Target, Helicobacter acylphosphatase: MKKRCEFLIFGKVQGVGFRRFVKYRVDKLNEESKVLSGNVCNLSDGSVRVIAQGEEEALEKLCKILEIGPIKSEVERIQSREIDIDESLNDFEILR

Starting antibody Fv: VH: EVQLVQSGAEVKKPGSSVKVSCKASGGTFSSFDISWVRQAPGQGLEWMGGILIRYGITNYAQKFQGRVTITADESTSTAYMELSSLRSEDTAVYYCARYLGRRASGNLGSWGQGTLVTVSS VL: NFMLTQPHSVSESPGKTVTISCTRSSGSIEWGFIYWYQQRPGSAPTTVIYRNDQRASGVPDRFSGSIDSSSNSASLTISGLKTEDEADYYCQSVNHIRIELVFGGGTKLTVL

A model of the two together, with the target as the first chain:
Amino acid sequence: MKKRCEFLIFGKVQGVGFRRFVKYRVDKLNEESKVLSGNVCNLSDGSVRVIAQGEEEALEKLCKILEIGPIKSEVERIQSREIDIDESLNDFEILR
Amino acid sequence: EVQLVQSGAEVKKPGSSVKVSCKASGGTFSSFDISWVRQAPGQGLEWMGGILIRYGITNYAQKFQGRVTITADESTSTAYMELSSLRSEDTAVYYCARYLGRRASGNLGSWGQGTLVTVSS
Amino acid sequence: NFMLTQPHSVSESPGKTVTISCTRSSGSIEWGFIYWYQQRPGSAPTTVIYRNDQRASGVPDRFSGSIDSSSNSASLTISGLKTEDEADYYCQSVNHIRIELVFGGGTKLTVL
């Protein structure tokens, strides 16, 4: 069953290559078949937001990737909530 | 080094509420992520909920949703856990604990000394 | 939500090796990191292993953690057992979707 989730990543997470890291790792997960769609952006409060839609296994793999983060990051907390499915979602993109 | 010091033991009657405090020293309190974990006599650890203080974001374990309220007071560097509608099975040691900033959520590093709450008729 | 199941107790002699298991009931053990805590009587827990297999500061290298995806479990292994290792041990993981910390039931280690 597909779900759509909003993840908020708190810590030392902006200015450290976080958005590119997430895009790269999601593209790796999507190599064989598209398992995740959504986007990643910086928020004004210093957090990173990831919107992701997919099956539970793909979302759980993404969460583990987010906990790790790029080498220069320090992830302190990930907050998540389930949001309404968007059936038009096709790709995973970096938003400004 | 961050230290967490909790309020003293309490004896409560069924149906009442208890509010346990957790005072932090060292570090920057507003940046803390504080969890509450309880342990009934002879039993294991049970996560109740937590607060990410900078953003005022709280999360509660489903079992305690509706009975637990977690707050923080930055002026006193103190976090609080209030548990309402107490029952005898709520008799436990209640711990506060801080997430370490070690690039992963779920790592509970600094722990308070624990607060025994006894619920008896 | 998932559960983490541990044996209720284990015992072994000084100098020997013990392994404490932590089995995830639903979903994959690989979906989250596993943390291990030691709790001595009358004391608050302390971290032994974080992120599956990393030792916390000051923890001797005779403590190790591992993951076995085929049995959907994690293990804490303590070699060269000492009487000071007698304690309760808890595994813990996180449900990122529900935002809940999940502890195992705990294992009492007795060193005879």
């Amino acid at each position: 069953m597909k779900k759509r989730c909003e993840f908020l990543i708190f810590g030392k997470v902006q200015g450290v290559g976080f958005r590119r890291f997430v895009k790269y790792r999601v593209d790796k997960l999507n190599e064989e078949s598209k398992v995740l769609s959504g986007n990643v952006c910086n928020l004004s409060d210093g957090s990173v937001r990831v919107i992701a839609q997919g099956e539970e296994e793909a979302l759980e793999k993404l969460c583990k990737i987010l906990e790790i983060g790029p080498i220069k990051s320090e992830v302190e907390r990930i907050q998540s909530r389930e949001i309404d499915i968007d059936e038009s979602l096709n790709d995973f993109e970096i938003l400004r | 080094e961050v230290q967490l010091v909790q309020s003293g033991a309490e004896v409560k009657k069924p149906g009442s509420s208890v509010k346990v405090s957790c005072k932090a020293s060292g570090g920057t309190f507003s940046s803390f992520d504080i969890s509450w974990v309880r342990q009934a006599p002879g039993q294991g650890l049970e996560w109740m909920g937590g607060i990410l203080i900078r953003y005022g974001i709280t999360n509660y374990a489903q079992k305690f949703q509706g009975r637990v309220t977690i707050t923080a007071d930055e002026s006193t560097s103190t976090a609080y856990m209030e548990l309402s509608s107490l029952r005898s099975e709520d008799t436990a040691v209640y711990y506060c604990a801080r997430y370490l900033g070690r690039r992963a959520s779920g790592n509970l590093g600094s722990w308070g000394q624990g607060t025994l709450v006894t619920v008896s008729s | 939500n998932f559960m983490l199941t541990q044996p209720h107790s284990v015992s072994e002699s000084p100098g020997k090796t013990v392994t404490i298991s932590c089995t995830r009931s639903s979903g994959s053990i690989e979906w989250g990191f596993i943390y291990w805590y030691q709790q001595r009587p009358g004391s608050a827990p302390t971290t032994v292993i974080y992120r599956n297999d990393q030792r916390a500061s000051g923890v001797p290298d005779r403590f190790s953690g591992s993951i076995d995806s085929s049995s959907n479990s994690a293990s804490l292994t303590i070699s060269g057992l000492k009487t000071e290792d007698e304690a309760d041990y808890y595994c813990q993981s996180v449900n990122h979707i529900r935002i809940e910390l999940v502890f195992g039931g705990g294992t009492k280690l007795t060193v005879l």

The site spans a helical face, including Glu60, Lys64 and Glu67, and neighbouring strands bearing Phe10, Arg77, Gln79 and Ser80. The heavy chain (HC) mainly covers the strands, while the light chain (LC) lies against the helical face and reaches Ser80. Antibody residues are labelled HC or LC and numbered sequentially along each chain; unlabelled residues belong to the target. All structures are predictions, and effects on binding are computed from them rather than measured. Each variant is compared with the baseline, the best design up to that point.

LC Glu30→Phe, in CDR-L1, is predicted to bind more weakly than the starting design. The glutamate's backbone hydrogen-bonds to Lys64. The phenylalanine cannot be placed reliably, so the cause remains uncertain.

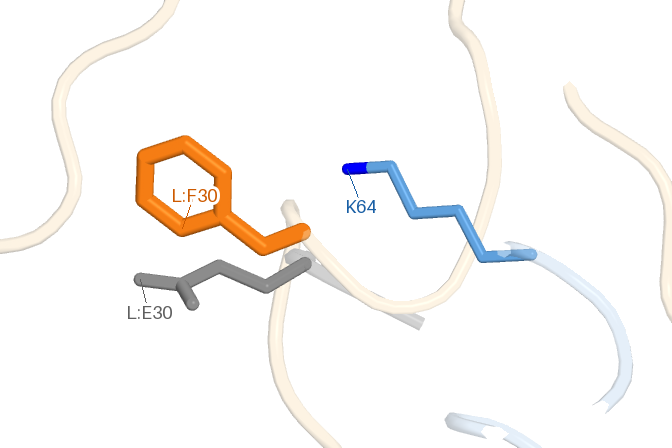
LC Glu30→Phe beside Lys64, with the old side chain gray, the new one orange and the target blue. Only one of the repeated predictions is pictured each time, with dashes for its possible hydrogen bonds; the discussion ignores those that don't recur across predictions.

HC Leu100→Gly, in CDR-H3, is predicted to bind much more tightly and becomes the baseline. Neither residue contacts the target consistently. Elsewhere, LC Tyr35 gains a hydrogen bond to Glu67, LC His96 meets Ile78 and LC Ile97 meets Glu60, while LC Ile99 leaves Gln79. A small, flexible residue may let the surrounding loops settle better.

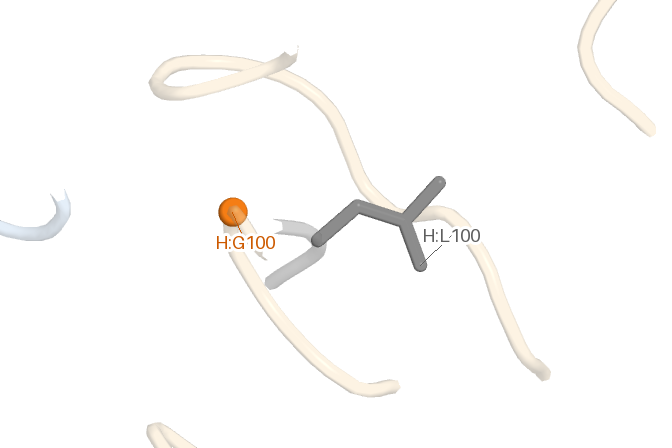
HC Leu100→Gly, with no target residue close enough to show.

With HC Tyr99→Lys, also in CDR-H3, predicted binding is much weaker. The tyrosine grazes Glu76 and Arg77, whereas lysine brings a positive charge near Arg77 and probably repels it. The new LC contacts with Ile78 and Glu60 disappear.

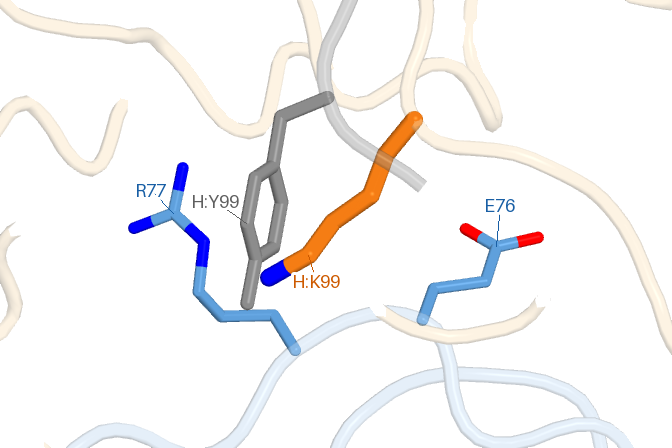
HC Tyr99→Lys beside Glu76 and Arg77.

The CDR-H1 substitution HC Phe32→Leu is predicted to tighten binding and is carried forward. Neither side chain has a persistent target contact, and LC Tyr35 loses its bond to Glu67, so the contacts do not explain the gain.

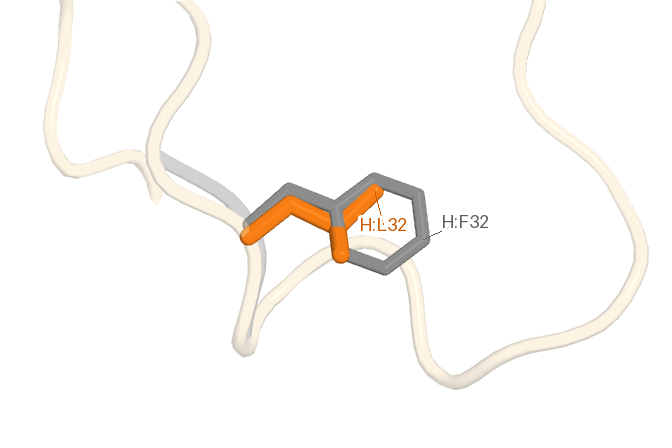
HC Phe32→Leu, with no target residue in range.

Combining HC Arg102→Lys in CDR-H3 with LC Glu30→Asp leaves predicted binding about the same, and neither is adopted here. Both preserve charge. The lysine gives up the arginine's packing against Glu74, while the aspartate keeps the backbone hydrogen bond to Lys64.

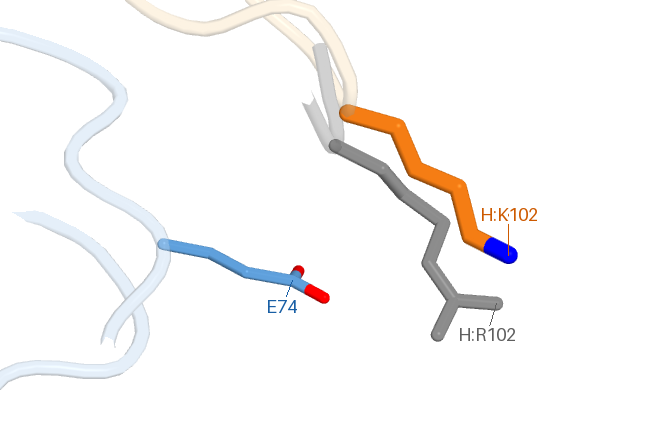
HC Arg102→Lys beside Glu74.

HC Ile57→Arg, in CDR-H2, is predicted to bind much more weakly. Isoleucine rests against Phe10 and Gln79. Arginine instead forms a salt bridge with Glu6 but lies against the like-charged Arg81, and neighbouring contacts rearrange. Lost hydrophobic packing and repulsion plausibly outweigh the new ion pair.

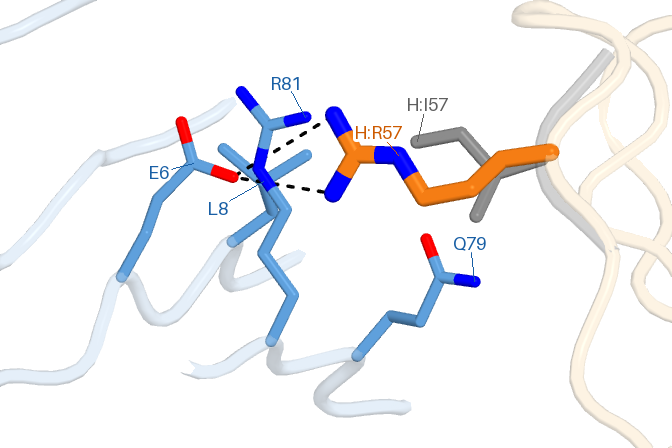
HC Ile57→Arg with Glu6, Leu8, Gln79 and Arg81, the old binder overlaid on the new pose.

A variant pairing HC Tyr99→His with LC Asn52→Trp in CDR-L2 is predicted to bind far more weakly. Histidine loses the tyrosine's light contact with Glu76 and Arg77, while tryptophan leans on Lys64, which asparagine only brushes. A hydrogen bond from HC Ser105 to Glu67 also goes. Either substitution could be responsible.

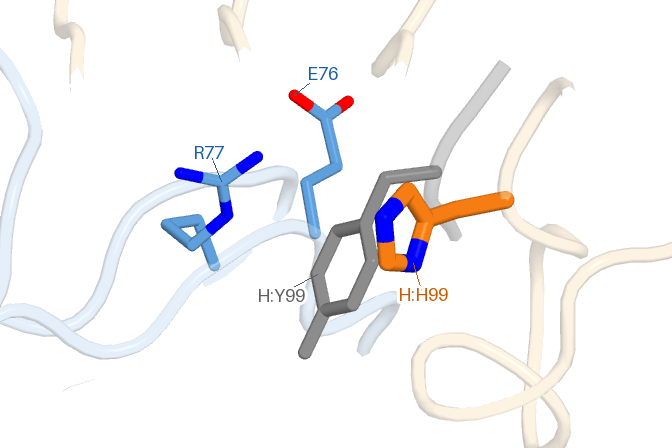
HC Tyr99→His beside Glu76 and Arg77.

HC Asn59→Asp, in CDR-H2, greatly weakens predicted binding. Asparagine hydrogen-bonds to Arg77 and Gln79; aspartate keeps the Gln79 bond and forms a salt bridge with Arg77. However, HC Ser105 loses its bond to Glu67 and LC Trp31 leaves Glu56. Stripping water from a carboxylate may cost more than the salt bridge returns.

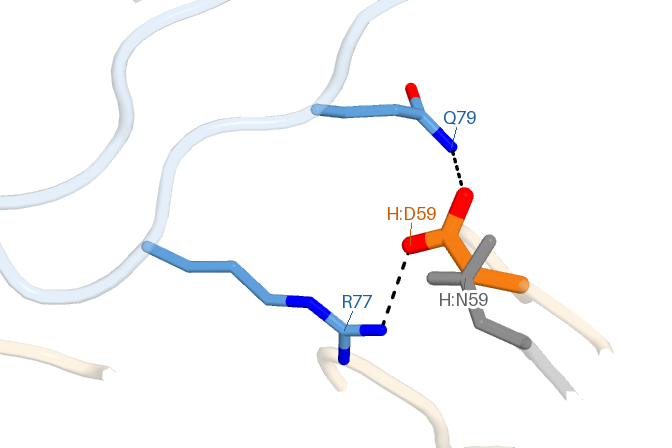
HC Asn59→Asp beside Arg77 and Gln79.

The LC Asn52→His variant is predicted to bind more weakly. Both residues only skim Lys64, so the contacts offer no clear reason, although a bulkier ring may fit this position poorly.

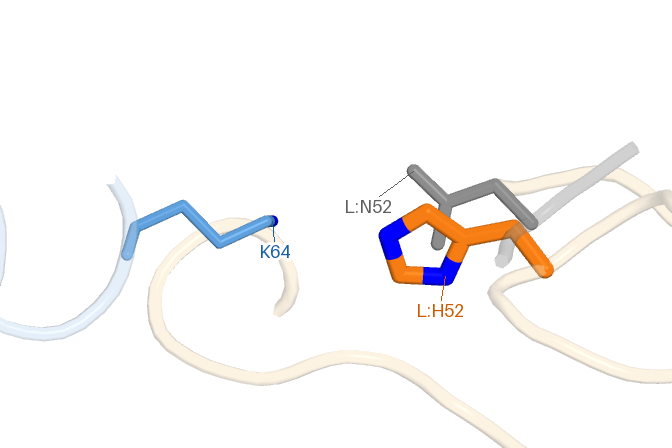
LC Asn52→His beside Lys64.

Together, LC Asn52→Tyr and the CDR-L3 substitution LC His96→Ser give much weaker predicted binding. Tyrosine adds packing and a hydrogen bond at Lys64. Serine retains the histidine's hydrogen bonds and Cys63 contact, but not its packing against Glu67 and Ile78. HC Ser105 and LC Phe33 also lose contacts with Glu67. Looser packing there may matter, though the two effects cannot be separated.

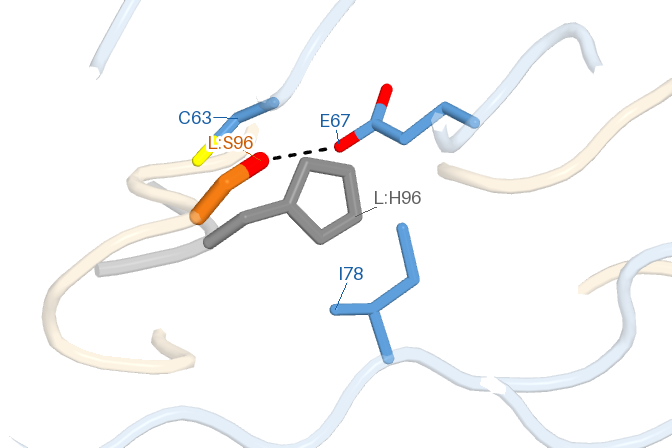
LC His96→Ser among Cys63, Glu67 and Ile78.

Predicted binding is essentially unchanged by LC Gly32→Lys in CDR-L1, which is not kept. Glycine scarcely reaches Lys64, and lysine adds only a glancing contact with Glu60. LC Arg24 gains a salt bridge to Glu60, LC Trp31 shifts its contacts and HC Ser105 loses its bond to Glu67, changes that may cancel.

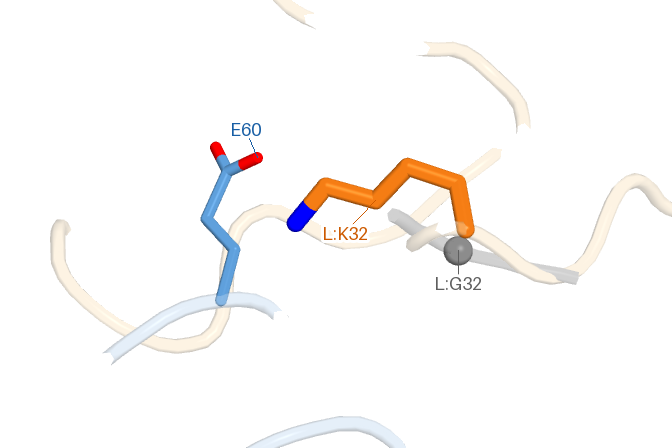
LC Gly32→Lys beside Glu60.

HC Arg102→Lys with LC Ile99→Asn in CDR-L3 is predicted to bind more tightly, and both enter the baseline. Isoleucine lies against Gln79 and Ser80; asparagine stays against Ser80 and hydrogen-bonds to its backbone. The lysine again gives up Glu74, and HC Asn59 loses its bond to Arg77. The earlier neutral pairing of HC Arg102→Lys hints that the new hydrogen bond helps, but neither substitution is tested alone.

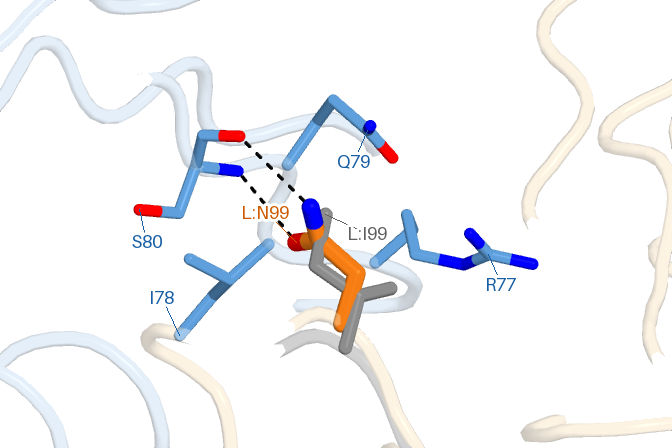
LC Ile99→Asn alongside Arg77, Ile78, Gln79 and Ser80.

For HC Asn59→Glu, the prediction is much weaker binding. Glutamate preserves the hydrogen bond to Gln79 and adds packing there, while LC Ile97 loses Cys63 and LC Tyr35 regains Glu67. Taken with the aspartate result, this suggests that negative charge is unwelcome here at either side-chain length.

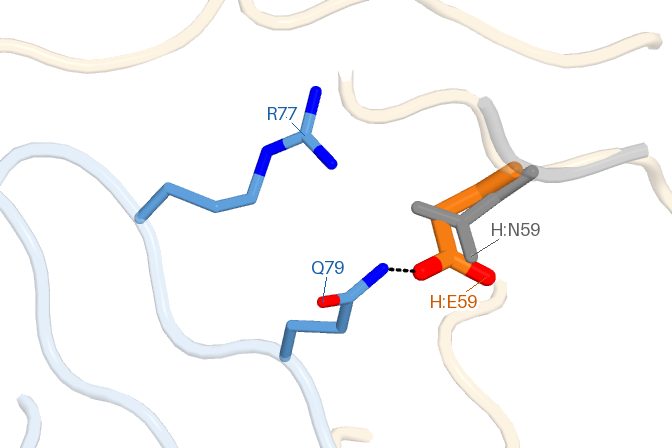
HC Asn59→Glu beside Arg77 and Gln79.

HC Leu52→Tyr, in CDR-H2, is predicted to bind about as tightly as the baseline, which stands. Both side chains sit against Phe10 and Arg77. Tyrosine adds a hydrogen bond to Glu76, perhaps merely replacing one made with water.

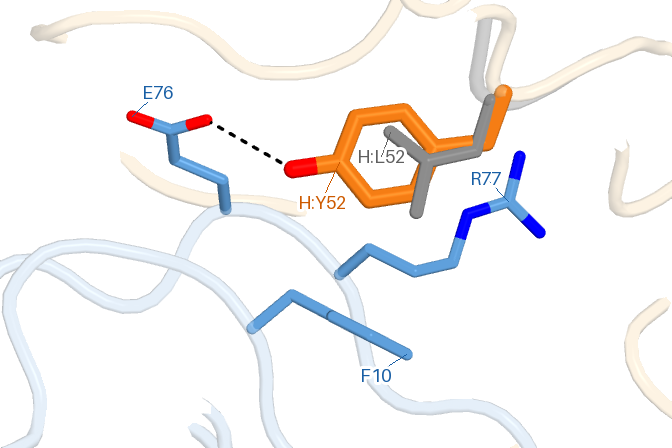
HC Leu52→Tyr among Phe10, Glu76 and Arg77.

LC Gly32→Asn makes no appreciable difference to predicted binding, so glycine stays. A hydrogen bond to Glu60 replaces the faint Lys64 contact, and LC Ser28 and LC Tyr35 also gain hydrogen bonds. Packing changes may offset these: LC Trp31 trades Glu56 and Glu57 for Lys61, and LC Ile97 leaves Cys63.

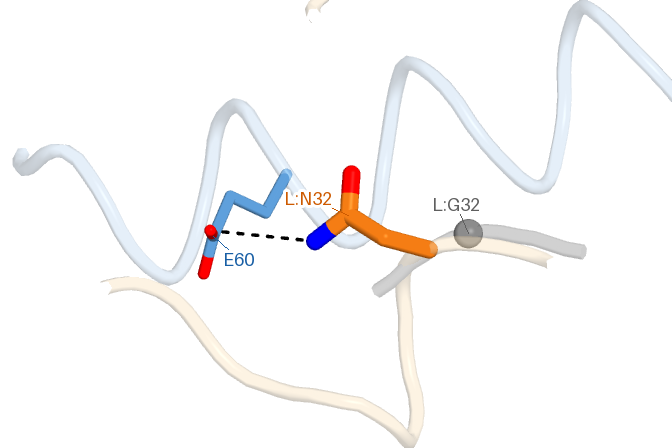
LC Gly32→Asn beside Glu60.

The CDR-L2 substitution LC Arg51→Lys is predicted to be neutral and is not retained. Arginine hydrogen-bonds to the Glu67 backbone, whereas lysine hardly reaches that residue, suggesting that the bond contributes little.

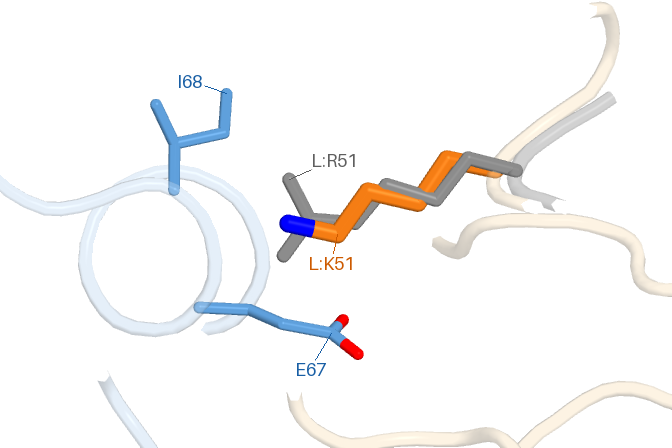
LC Arg51→Lys beside Glu67 and Ile68.

HC Tyr99→Gln is predicted to bind more weakly. Both residues pack against Arg77 in this background, but HC Tyr55 loses Asp45 and LC Arg51 loses its bond to Glu67. New contacts, including a salt bridge from HC Lys102 to Glu74, apparently do not compensate. The tyrosine ring may help position the surrounding loops.

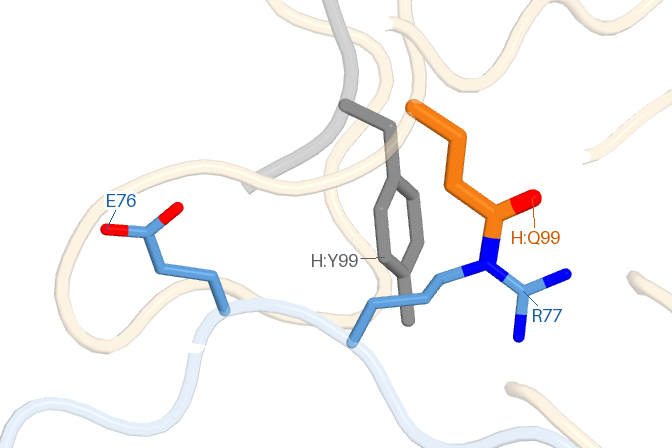
HC Tyr99→Gln beside Glu76 and Arg77.

The best design overall carries HC Phe32→Leu, HC Leu100→Gly, HC Arg102→Lys and LC Ile99→Asn. It is predicted to bind much more tightly than the starting Fv, and its interface is modelled with confidence.

Final sequence: VH: EVQLVQSGAEVKKPGSSVKVSCKASGGTFSSLDISWVRQAPGQGLEWMGGILIRYGITNYAQKFQGRVTITADESTSTAYMELSSLRSEDTAVYYCARYGGKRASGNLGSWGQGTLVTVSS VL: NFMLTQPHSVSESPGKTVTISCTRSSGSIEWGFIYWYQQRPGSAPTTVIYRNDQRASGVPDRFSGSIDSSSNSASLTISGLKTEDEADYYCQSVNHIRNELVFGGGTKLTVL

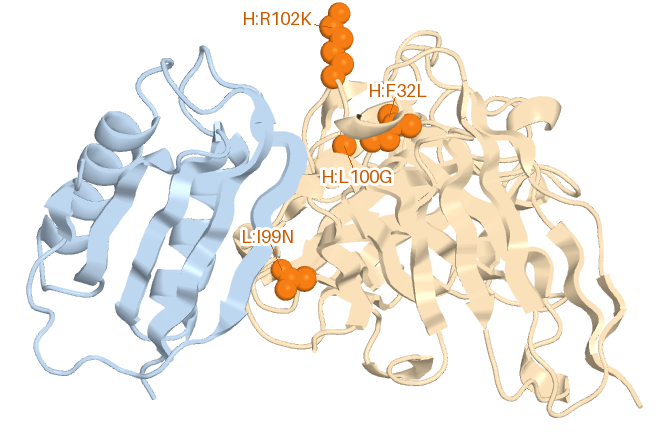
The final complex, with the target pale blue, the binder pale orange and the substituted side chains as orange spheres.

On the strands, the predictions favour hydrophobic or aromatic cover for Phe10 from HC Leu52, HC Tyr55 and HC Ile57, with tyrosine also accepted at HC position 52. Arg77 is met by the carboxylate of HC Asp33 and by HC Tyr99, while the neutral amides of HC Asn59 and LC Asn99 engage Gln79 and the Ser80 backbone. On the helical face, the favoured design uses the rings of LC Trp31, LC Phe33 and LC His96 and the aliphatic LC Ile97 for packing, with LC His96 and HC Ser105 hydrogen-bonding to Glu67. Several of these positions are never varied, so their roles rest on modelled contacts alone.

Away from direct contact, the predictions prefer the smaller HC Gly100 and HC Leu32. They disfavour arginine at HC position 57, acids at HC position 59, the tested replacements of HC Tyr99, phenylalanine at LC position 30 and probably rings at LC position 52. An added salt bridge or hydrogen bond does not reliably tighten predicted binding, particularly when existing packing is lost in exchange.